Biochemist: The target is a CBS domain-containing protein from Pseudomonadota. Its sequence, which may be one domain of the protein, is: MHRINEIMSRDVVHVAPSDSIRHAAELMARFDVGALPVCRDIRLIGMITDRDIAVRAVSAGKTPDTKVHEVASGPIEWCFDDDQIDDVQTFMADAQLRRMPVVDHDKRLVGMLSIGDLATRTDGPSRDEVANTLESVSQPRRS
The starting design, a 67-residue minibinder, is: MSWEEEFERQFREFVEEVLEVIELYESGEISEIIFRFYMNRAIRYFRYWLRDFLKDVGREDVYEVLR

The two are predicted to dock like this:
Amino acid sequence: MHRINEIMSRDVVHVAPSDSIRHAAELMARFDVGALPVCRDIRLIGMITDRDIAVRAVSAGKTPDTKVHEVASGPIEWCFDDDQIDDVQTFMADAQLRRMPVVDHDKRLVGMLSIGDLATRTDGPSRDEVANTLESVSQPRRS
Amino acid sequence: MSWEEEFERQFREFVEEVLEVIELYESGEISEIIFRFYMNRAIRYFRYWLRDFLKDVGREDVYEVLR
């Protein structure tokens, strides 16, 4: 039974708080993701989602030049790269999360965890927990 | 800034995070599972910060007593 850094994706795209929401949306489209970590000097400070852009920017009449920090949310769900997989699985299932940024002890962004990583990269006794996580995150959260 | 002032500032940030998590739990906005995860995360982050801070100011001897 192992740590998050053994299953996480290490190639993580992020934005800065001073980037435009146009830039964030372009990255979301290019990399086919609905959410991006927001970092300052690689240190995780928040997240921006396509929902944030729609609900907090477009609905409020803000332009694509609006800065990420004006739209992004925090505090956010994140975990340490040395957290135990079982603990994070339980948390993600309960919180109905599909993706979570992973940080080192200095809160520098080092990876991204998805429910797919849990489903395909875990072994042995964690299978029932992975199935429960997949069922939980398939339901709308606060819809 | 003195090391006492830096410690006080960081400790205040930690206390504020803990109090926010407690408030969310007491208001029913987060479950016990989420509460425990956030609390453990806050405590671990502060402990890691404190370890490195004490090394930086030459007080690793204090950290060893607290371990």
Structures and binding outcomes here are all computed, and only experiments could confirm them. The start is the first running best. If we swap in the p.Phe37Leu+p.Tyr38His variant, does the binder hold onto the target any differently?

Structural biologist: Yes, it is predicted to lose hold, and by a large margin, so the start stays the running best. Both residues sit on the binder's second helix. Phe37 packs against the target's Cys79 and Phe91, and Tyr38 also lies on Phe91. The variant has no reliable modelled placement, so its new contacts can't be read. Losing aromatic surface beside Phe91 may be part of the problem, but the two mutations can't be separated.

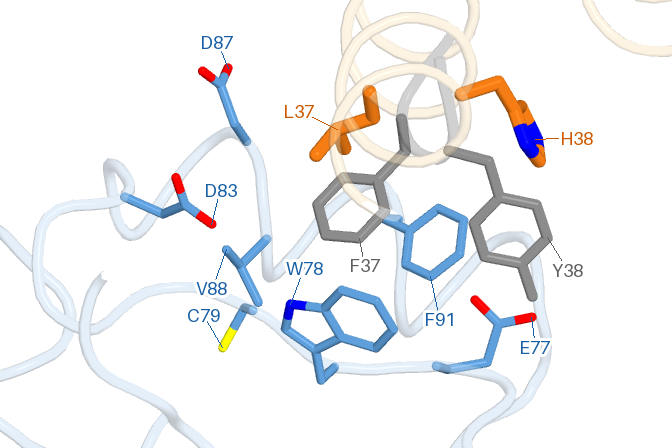
Close-up of p.Phe37Leu+p.Tyr38His near the target's Cys79, Val88 and Phe91, with old side chains gray, new ones orange and target residues blue. Throughout, dashed lines are the polar contacts of just the one model drawn; some don't hold up in repeat predictions, and the text doesn't count them.

Biochemist: How would you describe the impact of p.Ile34Gln on binding?

Structural biologist: Positive, most likely: it is predicted to bind better and becomes the running best. On the second helix, Ile34 packs on the target's Phe91, Asp94 and Ala95. Gln34 keeps the Phe91 contact and adds a hydrogen bond to Asp94. A polar side chain probably suits that acidic neighbor better than a greasy one. As the only mutation, it accounts for the gain.

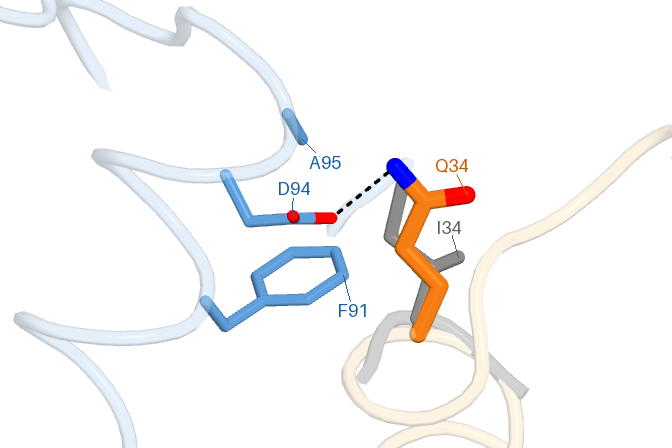
Close-up of p.Ile34Gln with the target's Phe91, Asp94 and Ala95.

Biochemist: I'm worried p.Arg41Ile+p.Tyr45Phe might wreck binding. Should I be?

Structural biologist: Yes, binding is predicted to be far worse, and the Gln34 design remains the running best. In it, the second helix's Arg41 packs on the target's Trp78 and hydrogen-bonds to that residue's backbone. Tyr45 packs on the target's Phe80 and Lys107 and hydrogen-bonds to its Arg43. Neither replacement side chain can form a hydrogen bond, which may matter here. The model doesn't settle on a pose, so the share of each mutation is unknown.

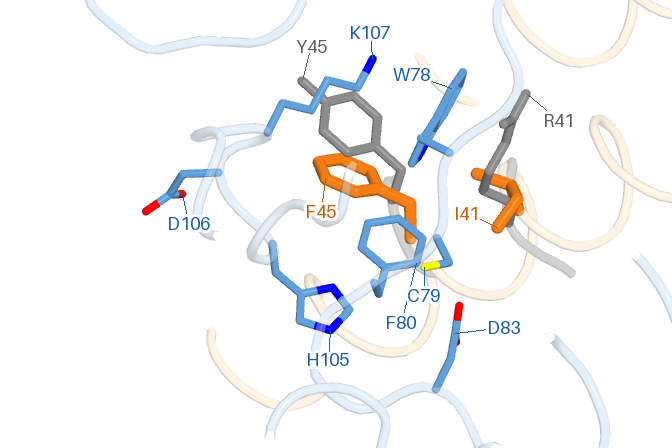
Close-up of p.Arg41Ile+p.Tyr45Phe with the target's Trp78, Phe80 and Lys107.

Biochemist: Could p.Ile33Lys+p.Phe37Leu cost the binder some of its grip on the target?

Structural biologist: Yes, the grip is expected to loosen badly; the running best is unchanged. Ile33, near the start of the second helix, packs on the target's Thr90 and Asp94, while Phe37 covers Cys79 and Phe91. Lysine could in principle attract Asp94, but any such benefit doesn't rescue the pair. Leucine again removes an aromatic ring at 37, a plausible contributor. With no dependable pose, that stays an inference.

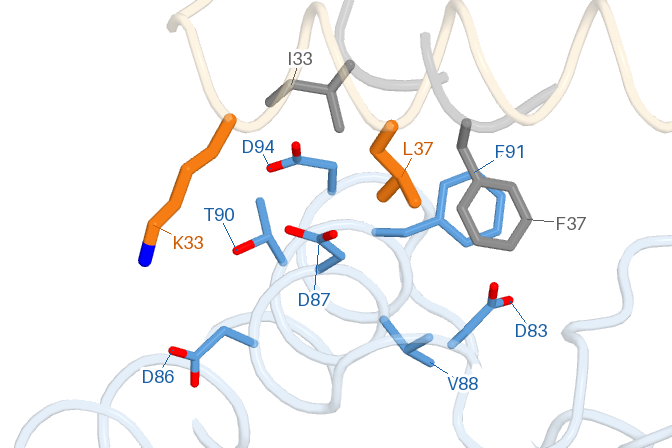
Close-up of p.Ile33Lys+p.Phe37Leu with the target's Thr90, Phe91 and Asp94.

Biochemist: In which direction does p.Arg41Gly+p.Arg44Glu push binding?

Structural biologist: Sharply downward, by prediction, so the running best stays put. Arg41 loses its whole side chain, and with it the packing on the target's Trp78 and the hydrogen bond to that residue's backbone. Arg44, one turn along the helix, packs on the target's Phe80 and forms salt bridges with Asp82 and Asp83. Glutamate there would likely repel those two aspartates. The variant's own pose is too uncertain to show what replaces these contacts.

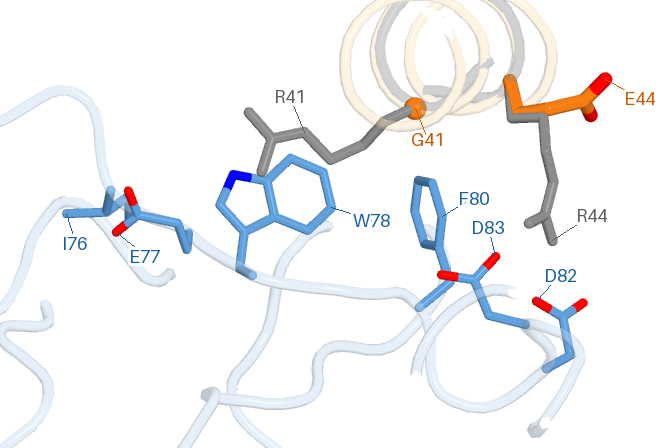
Close-up of p.Arg41Gly+p.Arg44Glu laid onto the earlier design's pose, with the target's Trp78, Phe80, Asp82 and Asp83.

Biochemist: Explain how p.Tyr45Thr+p.Asp52Ser changes binding to the target.

Structural biologist: It is predicted to boost binding, and this pair joins Gln34 in the new running best. The gain isn't obvious at 45: Tyr45's packing on the target's Phe80 and Lys107 and its hydrogen bond to Arg43 give way to a threonine that only grazes Trp78 and Phe80. Farther along the helix, Asp52 sits near the target's Asp106, like charge facing like. Serine makes no lasting contact, but it removes that probable repulsion. Which mutation helps can't be told.

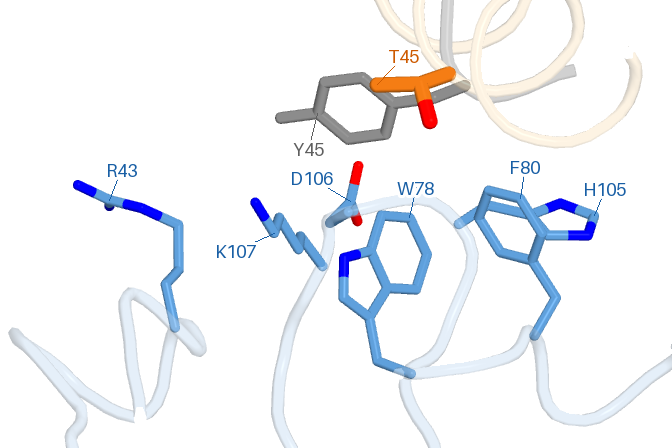
Close-up of p.Tyr45Thr with the target's Arg43, Trp78, Phe80 and Lys107.

Biochemist: If we swap in the p.Tyr38Phe+p.Tyr48Glu variant, does the binder hold onto the target any differently?

Structural biologist: Yes, it is predicted to hold on far less well, and the running best is kept. Tyr38 now packs on the target's Glu77 and Phe91 and hydrogen-bonds to Glu77. Tyr48 packs on the target's Phe80 and His105, with a hydrogen bond to His105. Glutamate puts a charge where an aromatic ring had covered Phe80, a likely poor exchange. The pair has no trustworthy pose, so the harm can't be divided.

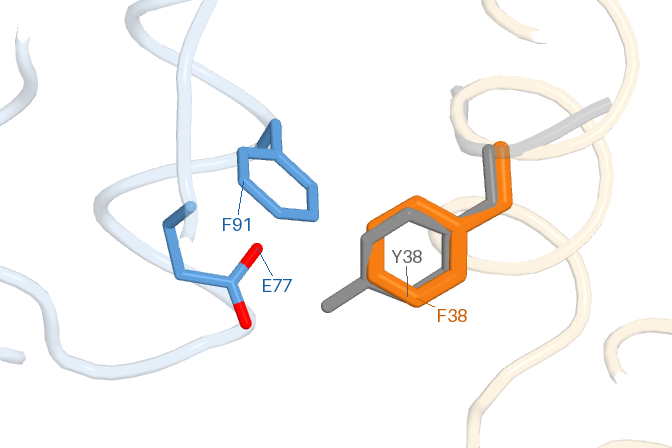
Close-up of p.Tyr38Phe laid onto the earlier design's pose, with the target's Glu77 and Phe91.

Biochemist: How would you describe the impact of p.Ile33Asp+p.Arg44Tyr on binding?

Structural biologist: Strongly negative, most likely, so nothing is carried forward. Ile33 packs on the target's Thr90 and Asp94; Arg44 packs on Phe80 and bridges to Asp82 and Asp83. Both changes make the binder less positive opposite acidic target residues, which probably hurts. The model offers no firm pose to test that against.

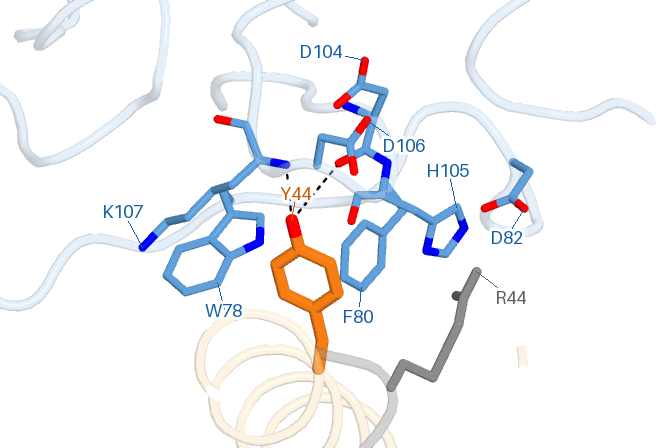
Close-up of p.Arg44Tyr with the target's Phe80, Asp82 and His105.

Biochemist: I'm worried p.Phe37Met+p.Thr45Val might wreck binding. Should I be?

Structural biologist: Yes, binding is predicted to worsen greatly, and the running best stands. Phe37 packs on the target's Cys79, Phe91 and Met100, whereas Thr45 makes only slight contact with Trp78 and Phe80. Methionine is greasy but not aromatic, so a flat ring may be what position 37 needs. The placement is unresolved, and valine's part can't be ruled out.

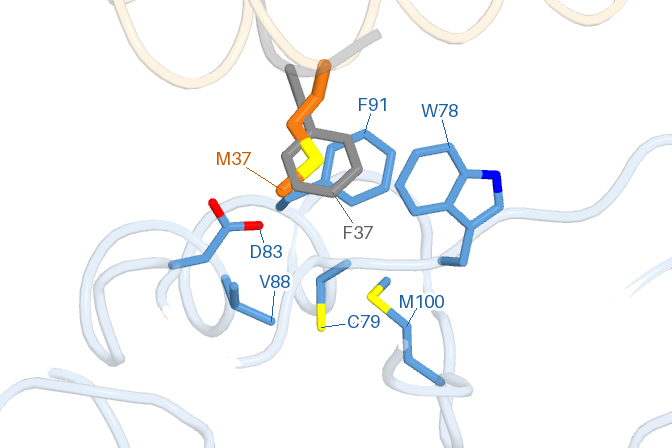
Close-up of p.Phe37Met with the target's Cys79, Phe91 and Met100.

Biochemist: Could p.Tyr48His cost the binder some of its grip on the target?

Structural biologist: Yes, the grip is predicted to loosen, though less drastically than in the previous trial, and Tyr48 stays. His48 still packs on the target's Phe80 and His105 and still hydrogen-bonds to His105. The loss belongs to this single mutation, but the contacts don't explain it.

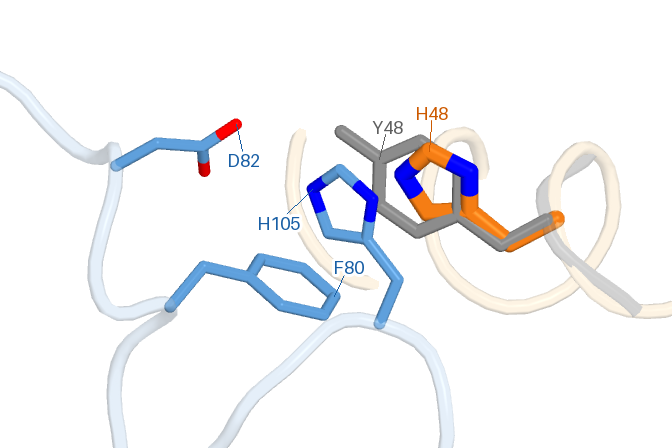
Close-up of p.Tyr48His with the target's Phe80, Asp82 and His105.

Biochemist: In which direction does p.Ile33Pro+p.Tyr48Phe push binding?

Structural biologist: Downward, by prediction, leaving the running best in place. Pro33 keeps its contact with the target's Asp94 but loses Thr90. Phe48 still packs on Phe80 and His105 without the hydrogen bond to His105. The binder's Gln34, itself unchanged, also loses its hydrogen bond to Asp94. Proline fits poorly within helices, which may disturb this stretch, but the two mutations remain entangled.

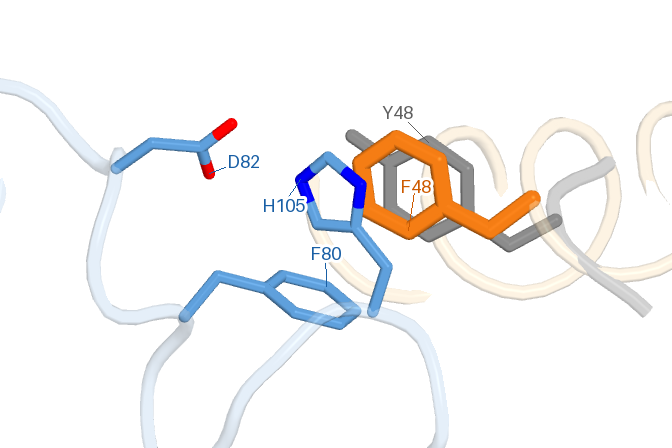
Close-up of p.Tyr48Phe with the target's Phe80, Asp82 and His105.

Biochemist: Explain how p.Gln34His+p.Tyr48Leu changes binding to the target.

Structural biologist: It is predicted to erode binding severely, so both original residues are retained. Gln34 packs on the target's Phe91 and Ala95 and hydrogen-bonds to Asp94; Tyr48 packs on Phe80 and His105 and hydrogen-bonds to His105. Leucine can neither stack as a ring nor form that hydrogen bond, a plausible cost. The modelled pose is too unsure to say how much histidine adds.

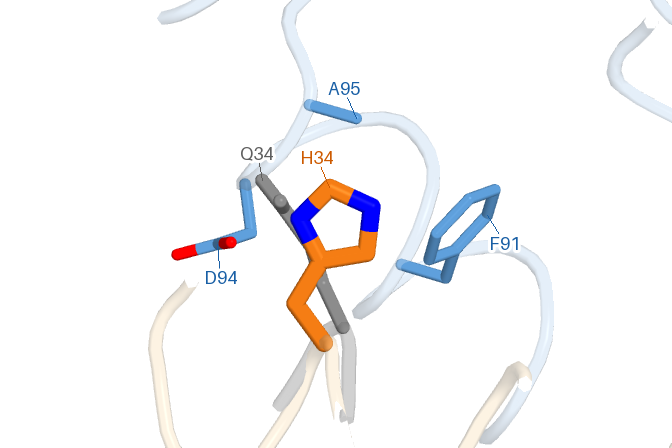
Close-up of p.Gln34His laid onto the earlier design's pose, with the target's Phe91, Asp94 and Ala95.

Biochemist: If we swap in the p.Arg44Lys+p.Gly58Ala variant, does the binder hold onto the target any differently?

Structural biologist: Yes, it is predicted to hold on better, and it becomes the running best. Lys44 keeps the packing on the target's Phe80 and the salt bridges to Asp82 and Asp83, as expected from its matching positive charge. The binder's Tyr48 gains a hydrogen bond to Asp82. Residue 58, late in the second helix, has no steady target contact before or after. The gain can't be assigned to either mutation.

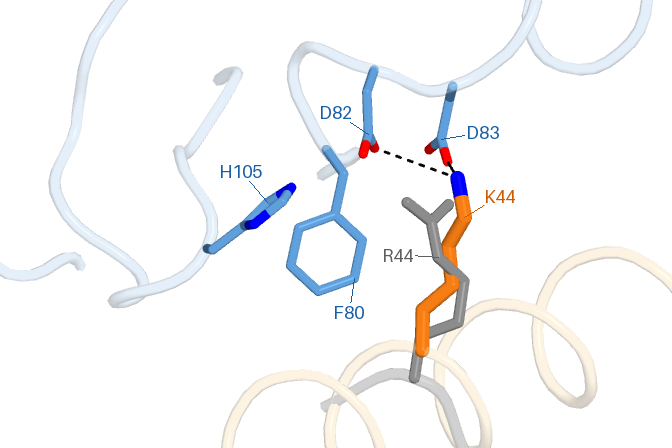
Close-up of p.Arg44Lys with the target's Phe80, Asp82, Asp83 and His105.

Biochemist: How would you describe the impact of p.Glu26Lys on binding?

Structural biologist: Negligible, most likely, so the running best isn't replaced. Residue 26 lies on the binder's first helix and has no steady target contact with either side chain. Even a reversal of charge seems to matter little that far from the interface.

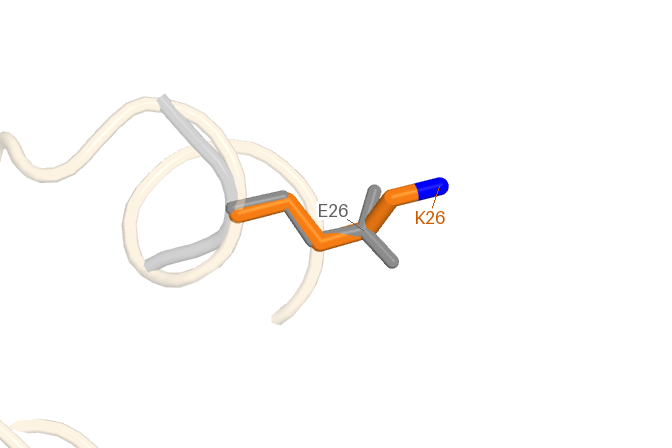
Close-up of p.Glu26Lys, with no target residue close enough to be drawn.

Biochemist: I'm worried p.Ser31Ala+p.Ile33Val might wreck binding. Should I be?

Structural biologist: Yes, binding is predicted to worsen, and the running best holds. Ser31, in the loop before the second helix, hydrogen-bonds to the target's Asp94; alanine has no hydroxyl and makes no steady contact. Val33 still packs on Thr90 and Asp94. Gln34's hydrogen bond to Asp94 disappears too. Weaker polar contact with Asp94 is the likeliest reason, though valine's effect isn't isolated.

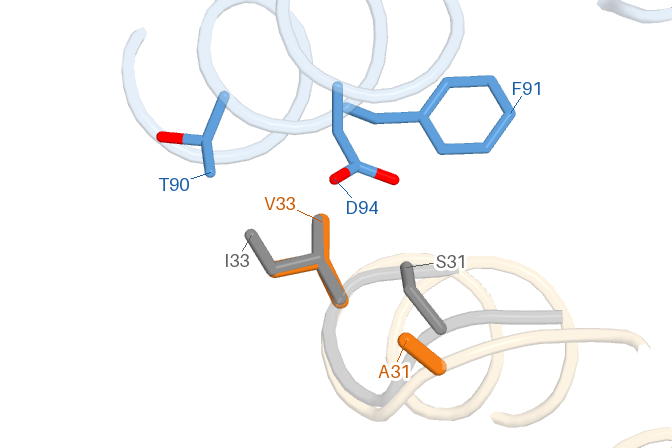
Close-up of p.Ser31Ala+p.Ile33Val with the target's Thr90, Phe91 and Asp94.

Biochemist: Could p.Gln34Met+p.Phe37Leu cost the binder some of its grip on the target?

Structural biologist: Yes, a great deal of it, by prediction, and neither mutation is kept. Gln34 packs on the target's Phe91 and hydrogen-bonds to Asp94, while Phe37 packs on Cys79, Phe91 and Met100. Methionine can't replace that hydrogen bond, and leucine lacks the ring, so either could contribute. The model again can't place the variant reliably.

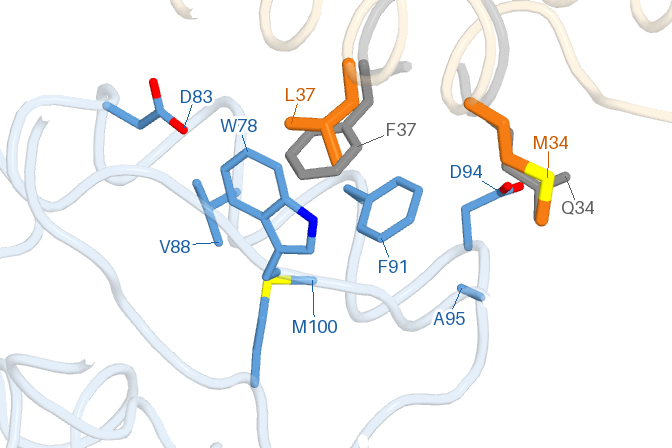
Close-up of p.Gln34Met+p.Phe37Leu with the target's Phe91, Asp94 and Met100.

Biochemist: In which direction does p.Gln34Ser+p.Tyr38Phe push binding?

Structural biologist: Steeply downward, by prediction, so the running best is unchanged. The binder settles in a different pose. Ser34 still packs on the target's Phe91 but loses the hydrogen bond to Asp94. Phe38 leaves Glu77 and Phe91 for Trp78 and Phe80. Without its hydroxyl, it can't keep the hydrogen bond to Glu77, which may help explain the shift.

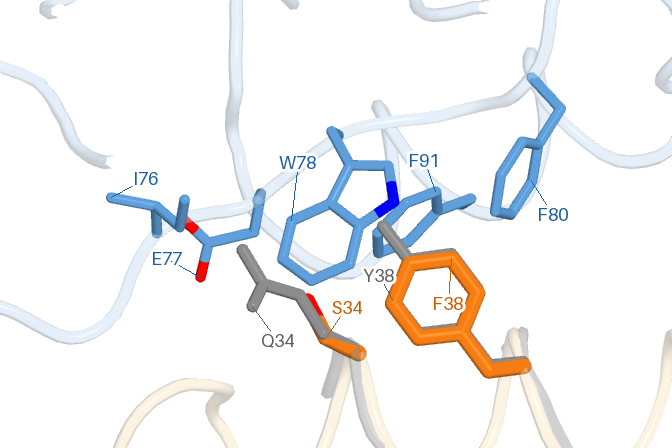
Close-up of p.Gln34Ser+p.Tyr38Phe with the old binder laid onto the new pose, and the target's Glu77, Trp78, Phe80 and Phe91.

Biochemist: Which design is the best overall?

Structural biologist: The one from the p.Arg44Lys+p.Gly58Ala trial, which also carries Gln34, Thr45 and Ser52. It is predicted to bind far better than the start. Its sequence is: MSWEEEFERQFREFVEEVLEVIELYESGEISEIQFRFYMNRAIKTFRYWLRSFLKDVAREDVYEVLR

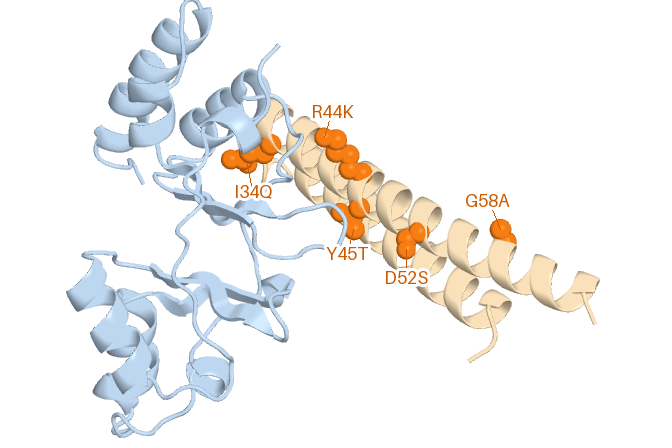
The whole final complex, with the target pale blue, the binder pale orange and the side chains that differ from the start as orange spheres.

Biochemist: So what does this target want from a binder?

Structural biologist: The predictions favor a second helix that presents aromatic, polar and positive side chains in the right places. Phe37 should stay aromatic against Cys79, Phe91 and Met100: leucine and methionine both fail there, though always alongside another mutation. Tyr38 and Tyr48 seem to need both ring and hydroxyl, but only histidine at 48 was tested alone.

Near Asp94, Gln34 is the clearest gain, and Ser31 probably helps. Position 33 favors isoleucine; lysine, aspartate, proline and valine all appear in weaker variants, never alone. Arg41 looks valuable for holding Trp78 and its backbone. Position 44 wants a positive charge facing Asp82 and Asp83, and either arginine or lysine keeps those bridges.

Position 45 tolerates a small threonine, at least when Ser52 comes with it. What to avoid is negative charge near the target's aspartates, including Asp106, and the loss of aromatic or hydrogen-bonding groups from the center of the helix.